User: What surface does this binder cover on the Mini-circle protein from Actinomycetes?

Target: MYLPQIHDERTTLCNYLDVQLDAVRASSYGLDDHQARRAPLRSALSISGITKHIVYCMKQSLSGAGHQEHDQPFEAFFASFTPSEDEDIAALLETFDEVRDEYMRMCRDGDLDAELPVGPMPWVGMNEARPATLRYLYVHHVEEFARHAGHADIIREEIDGAQAAELLAAVEGRPANDFVTPWQA

Starting binder: GGFSDKDEFLEAAFELFKDYFESDGGDFDDDSEDLYEEFFEAMYNYFEKKNNGEDITLEEFKHFFDEFFFF

Predicted complex (target, then binder):
Amino acid sequence: MYLPQIHDERTTLCNYLDVQLDAVRASSYGLDDHQARRAPLRSALSISGITKHIVYCMKQSLSGAGHQEHDQPFEAFFASFTPSEDEDIAALLETFDEVRDEYMRMCRDGDLDAELPVGPMPWVGMNEARPATLRYLYVHHVEEFARHAGHADIIREEIDGAQAAELLAAVEGRPANDFVTPWQA
Amino acid sequence: GGFSDKDEFLEAAFELFKDYFESDGGDFDDDSEDLYEEFFEAMYNYFEKKNNGEDITLEEFKHFFDEFFFF
């Protein structure tokens, strides 16, 4: 959790993004690929699908000046929710870590006032792309990543009963205390 | 019920979407019809692949729409 401190806007945005990315990454800890691909609730979401989609979102911000081109952008959007057959959870986490390093570097060093096109997003009635700032996109990402981390936490509980605090403690190598025992298989 | 083919899905999705925006006071522009068709076609292809060729249900469409698109 990002604890209260007096930080500037940039540091605050970066720290919130970093904590949510940690939560998403920890949600698959200790799962095999079959478990990570499960959509055990009524939604189509799986931990693998969420992990892939967060990578897709990070890549969109990285292509702001260099434009991420897709011949079929809506096909790419929908495909971002489901790993292909060769995108097992280990490979997705490798990609996640590589893209995250570049993404967080952009968050720390990029021009928050830089403009990039966003959309179209027909599902909200936005029929043309609109200019937005990188600042807007990072605030939107804090919102989206937190919401998907919450989805991943509930999906993980349905898979094997593991809880987010236990998974995060295990990933970070923390010792057990009276409240949290690091997750073990 | 489900949607047995792409044309059936596109027609139903378009009507549901049009009703949604018109009831909320929005405009449905004829110039945007091609954009919505492209979007719904991509959605159909996604569900068809996910369902292994089985029919897309109205409940799956509504559930996906409600859960992923109102951020």

Expert: It covers a largely hydrophobic patch formed by the target's helical F74, F78 and F81 and its loop residues P120, P122, W123 and V124, with polar E75, N127 and R147 around it. All structures and binding outcomes here are computed, not measured.

User: With the starting binder as the parent sequence, is Y46A+F64K+E67R likely to make it stickier?

Expert: No, binding is likely unchanged, so the parent stays. Binder A46 still touches target F78. Binder K64 gives up that ring but makes a backbone hydrogen bond with target A44, while binder R67 settles against target L45 and H151. Gains and losses may cancel.

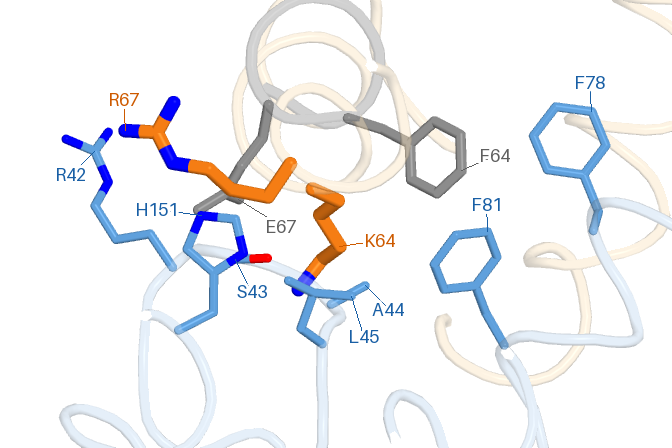
Binder swaps E67R and F64K near target A44, L45, F78 and H151, with old side chains gray, new ones orange and target residues blue. Each close-up shows one of several predicted models, with close polar atoms joined by dashes; the text goes by what most predictions agree on, which may be fewer bonds.

User: Tighter or looser binding after E38D+F39E+F65M?

Expert: Far looser, by prediction, with no reliable bound structure. In the parent, binder E38 rests on target F74, binder F65 grazes target W123, and binder F39 sits among target F74, F78, P122 and W123. Burying a charged glutamate in that greasy pocket is the likeliest problem, though three swaps arrive together.

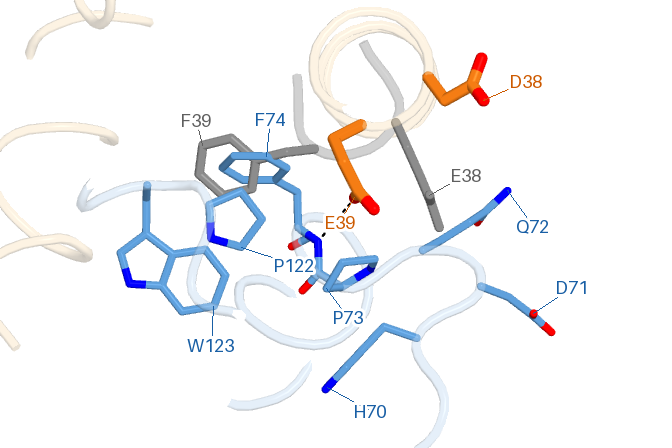
Binder swaps F39E and E38D beside target F74, P122 and W123.

User: If we introduce S32A+E59R+H63F+F71A, should we expect improvement?

Expert: No, expect no meaningful change, and keep the parent. Binder S32 and Y36 lose their hydrogen bonds to target N127, and E59R turns a salt bridge with target R42 into a pairing of like charges. Perhaps in compensation, binder F63 adds contact with that arginine, and binder A71 lies against target F77 and F81 instead of R147.

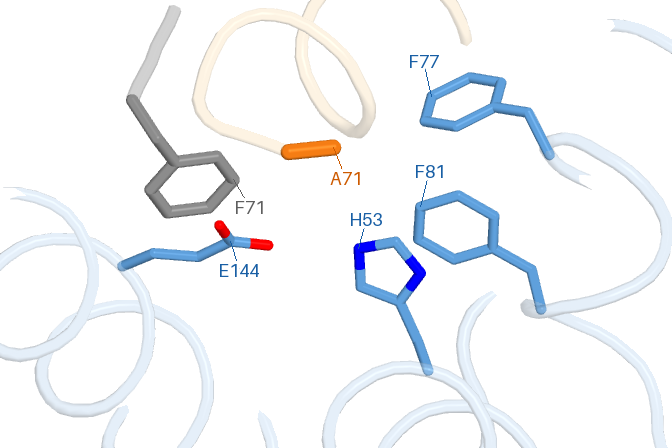
Binder swap F71A near target H53, F77 and F81, with the old binder overlaid on the new pose.

User: Does the F21T+A42L+F71V mutant outperform the parent sequence?

Expert: No, it is predicted to underperform, and its placement is uncertain. The swaps remove binder rings that touch target V124, G125 and R147. They also enlarge binder A42, which fits against target F74, E75 and F78, so crowding is one possible cause.

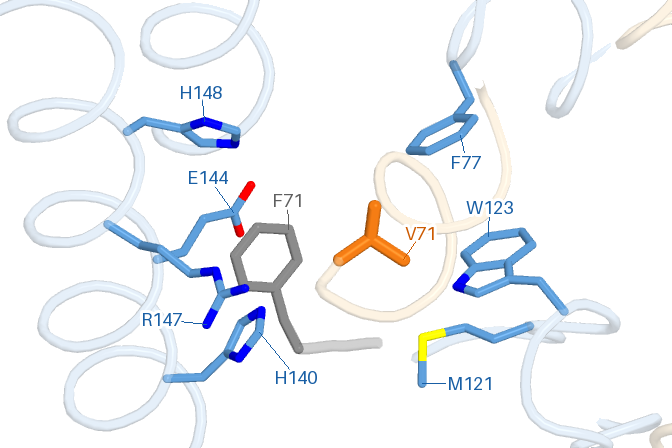
Binder swap F71V near target E144, R147 and H148, with the mutant overlaid on the earlier pose.

User: Is F21L+F68L+F69P+F71M likely to make the binder stickier?

Expert: Yes, likely stickier, and it becomes the parent sequence. Binder L68 shifts from target L45 and F81 to F77 and W123, adding a backbone hydrogen bond to the tryptophan. Binder P69 trades target F78 for V124 while keeping W123. Binder M71 leaves target R147 for F81 and H148, and its backbone bonds to target H53. Binder L21 only brushes target G125. Shedding bulky rings may let the binder's tail seat better.

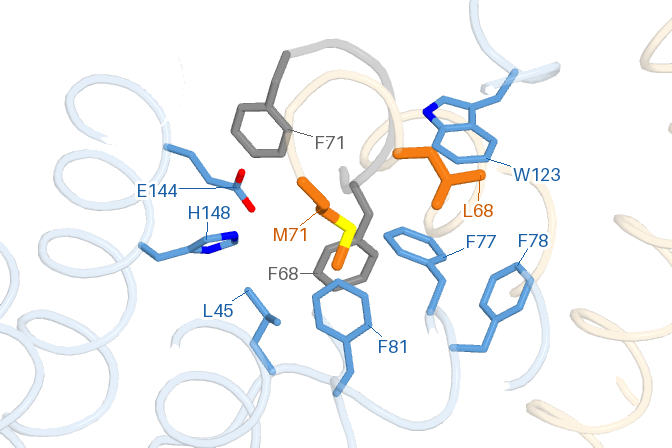
Binder swaps F71M and F68L among target F77, F81, W123 and H148, with the old binder overlaid on the new pose.

User: Tighter or looser after Y36W+M43F+H63Y?

Expert: Looser, in the model. Binder W36 keeps target P122 and the hydrogen bond to N127 but no longer packs against that asparagine. Binder F43 stays on target F78, and binder Y63 adds target S43. Elsewhere, hydrogen bonds from binder N45 to target E75 and binder L68 to target W123 disappear, although binder Y46 gains one to target T82. The larger rings may nudge the interface out of register.

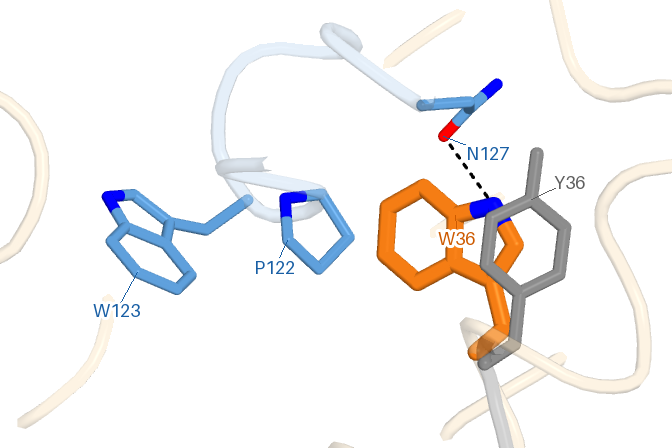
Binder swap Y36W beside target P122, W123 and N127.

User: Should we expect Y36H+F39S+A42I+F70I to improve the binder?

Expert: No, expect a steep decline, with no dependable binding arrangement. Serine probably leaves binder F39's pocket unfilled, while branched isoleucine may crowd the space binder A42 occupies. Binder Y36's contacts with target P122 and N127, and binder F70's with target R147, are also at stake, so no single swap takes the blame.

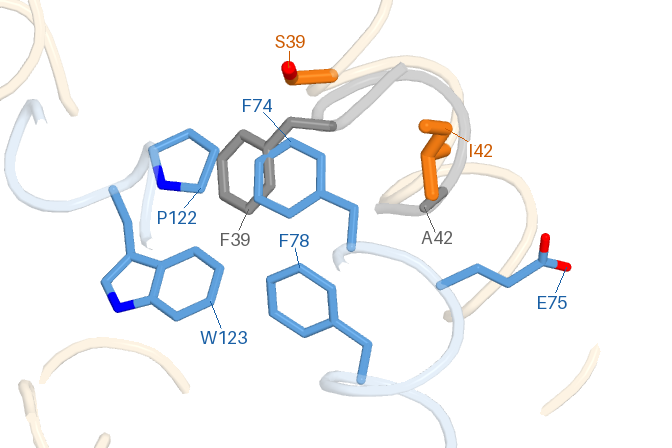
Binder swaps F39S and A42I near target F74, E75, F78 and W123.

User: Does F39L+K50L+F64L outperform the parent?

Expert: Yes, it is predicted to, and all three swaps carry forward. Each leucine keeps its predecessor's target partners: F74, F78, P122 and W123 for position 39, A44 for 50, and F78 for 64. Binder F17 also regains target W123, and binder L68 moves from target F77 to F78. Leucine preserves hydrophobic contact and may fit more comfortably among the target's rings.

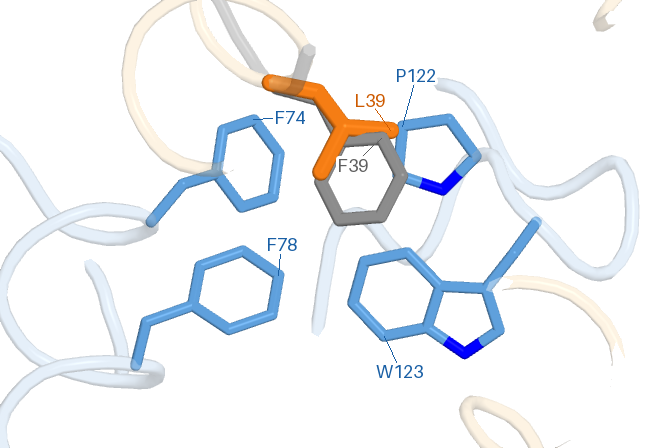
Binder swap F39L among target F74, F78, P122 and W123.

User: Is F17T+L21A+E38M+L64M likely to make it stickier?

Expert: No, likely less sticky. Binder F17 lies on target P122 and W123, with binder L21 grazing the same loop, and neither smaller replacement holds a steady contact. Binder M38 adds target P73 and binder M64 keeps target F78, but this apparently cannot make up for uncovering the loop.

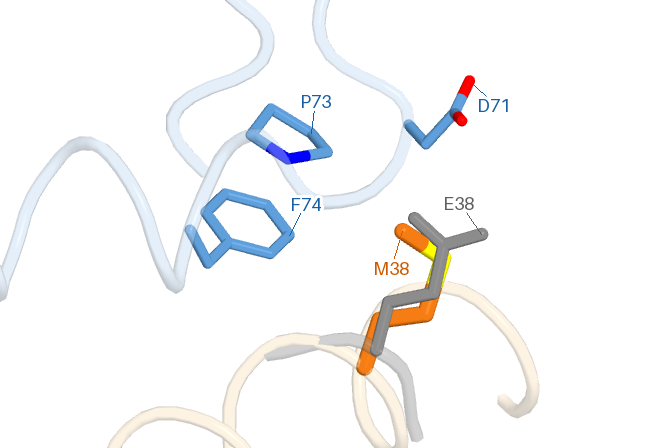
Binder swap E38M beside target D71, P73 and F74.

User: Tighter or looser with L35F+L39F+H63F?

Expert: Looser is the prediction. Binder F35 and F39 touch the same target residues as the leucines, including F74 and P122, and binder F63 leans on target R42. However, binder Y36 trades its hydrogen bond with target N127 for one with the G125 backbone, and binder N45 loses its bond to target E75. Two neighboring rings may be too bulky here.

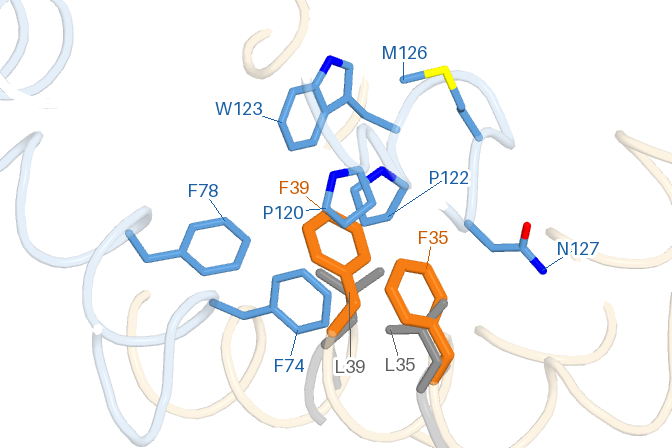
Binder swaps L35F and L39F among target F74, F78, P120 and P122.

User: If we introduce F17D+D29Y+E41Q+M71Y, should we expect improvement?

Expert: No, expect much weaker binding, without a trustworthy bound structure. Aspartate puts a charge where binder F17 covers target P122 and W123, and rigid tyrosine may not fit where binder M71 meets target F77 and F81. Binder D29 and E41 only skim the target in the parent, making them less obvious suspects.

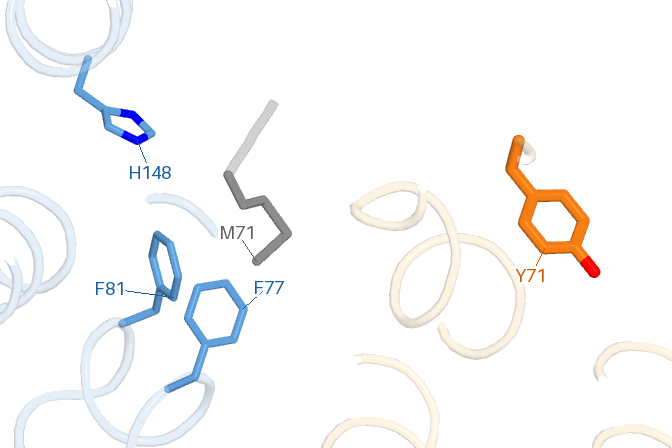
Binder swap M71Y near target F77, F81 and H148, with the mutant overlaid on the earlier pose.

User: Does Y20H+G26N+F65L outperform the parent?

Expert: Yes, it does in the model, making it the new parent sequence. Where binder Y20 only grazes target W123, histidine forms a hydrogen bond to that residue's backbone. Binder N26 reaches target G125, a contact glycine lacks, while position 65 has no steady contact either way. Polar side chains plausibly suit the exposed backbone of this target loop.

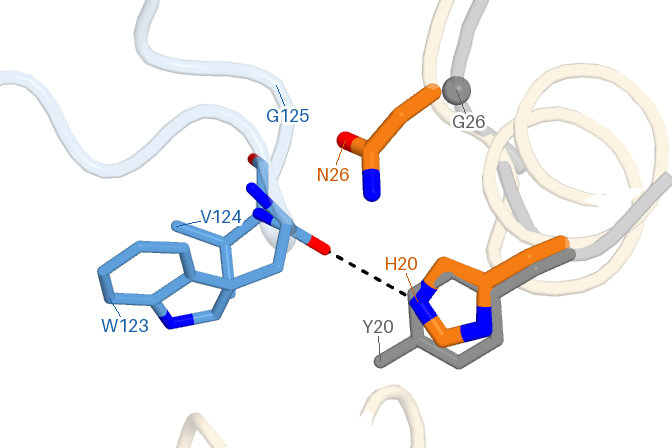
Binder swaps Y20H and G26N beside target W123, V124 and G125.

User: Is H20F+A42R+N45V+L68V likely to make the binder stickier?

Expert: No, likely far less sticky, and no convincing complex emerges. Phenylalanine and valine cannot make the side-chain hydrogen bonds of binder H20 to target W123 and binder N45 to target E75. Binder V68 has less reach toward target F78 and W123, and arginine brings bulk and charge to binder A42's snug site. Any of these could contribute.

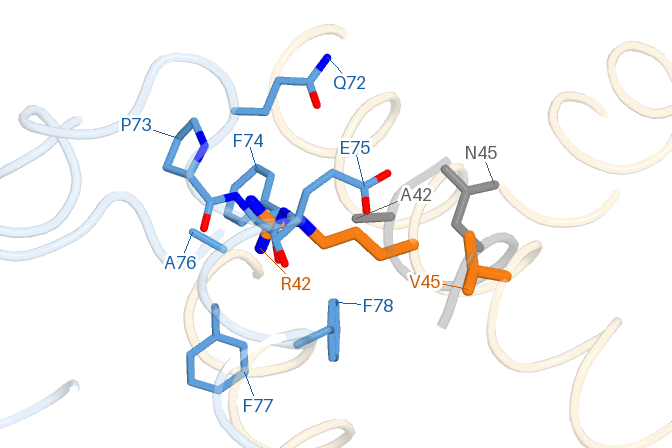
Binder swaps A42R and N45V near target F74, E75 and F78, with the mutant overlaid on the earlier pose.

User: Tighter or looser after D19E+N26L+L39F+M43S?

Expert: Looser, as computed. Binder position 19 stays off the target, binder L26 shifts from target G125 to V124, and binder L21 loses target W123. Binder F39 and S43 keep their partners, so the contacts explain little, though serine offers target F78 less hydrophobic surface than methionine does.

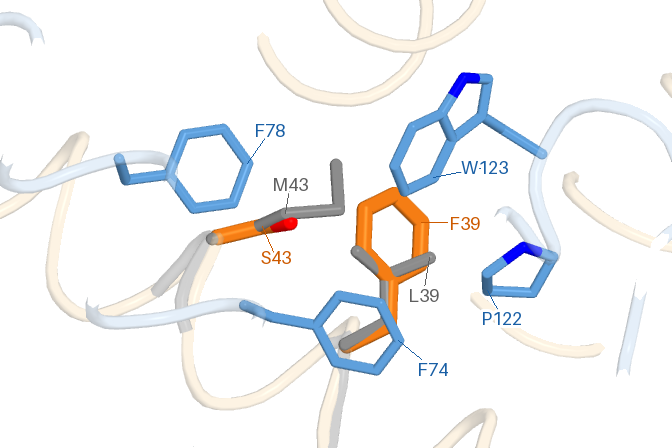
Binder swaps L39F and M43S near target F74, F78, P122 and W123.

User: Should we expect L16A+D55P+K62R+F70Y to improve the binder?

Expert: Yes, improvement is expected, and these swaps join the parent sequence. Binder Y70 rests on target R147 just as phenylalanine does, and the other three positions make no steady target contact before or after. The contacts do not explain the gain, though proline might stiffen the binder's loop.

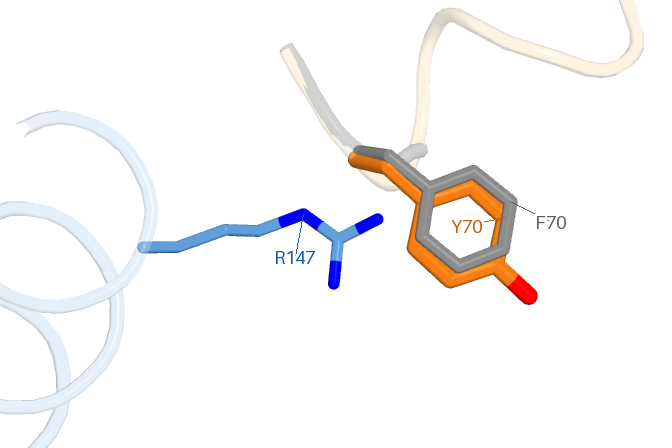
Binder swap F70Y beside target R147.

User: Which design is best overall, and what does this target want from a binder?

Expert: The best is that latest parent, predicted to bind far better than the start, with a confidently modelled interface.

Final binder: GGFSDKDEFLEAAFEAFKDHLESDGNDFDDDSEDLYEELFEAMYNYFEKLNNGEPITLEEFRHLLDELPYM

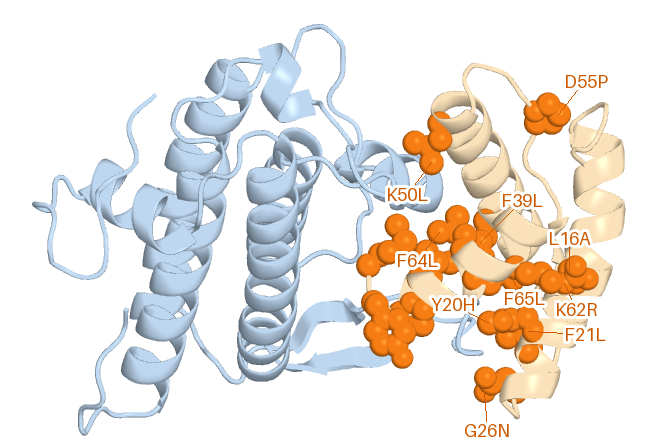
The whole final complex, with the target pale blue, the binder pale orange and side chains that differ from the start as orange spheres.

The predictions favor a hydrophobic core of moderate bulk, although the swaps come in groups and individual preferences remain inferences. On the binder's second helix, L35 and L39 cover target F74 and P122, small A42 fits against target F74, E75 and F78, and M43 and Y46 add to the cover on F78. Toward the tail, binder L64, L68, P69 and M71 spread over target F77, F78, F81, W123 and V124, with binder Y70 on target R147. Binder F17 and L21 also shield target W123.

Around that core, the predictions favor hydrogen bonds from binder H20 to the target W123 backbone, binder S32 and Y36 to target N127, binder N45 to target E75, and the binder M71 backbone to target H53 and H148. They argue against charged or small polar residues at binder positions 17 and 39, large side chains at 42, and extra aromatic bulk at 35, 36 and 39.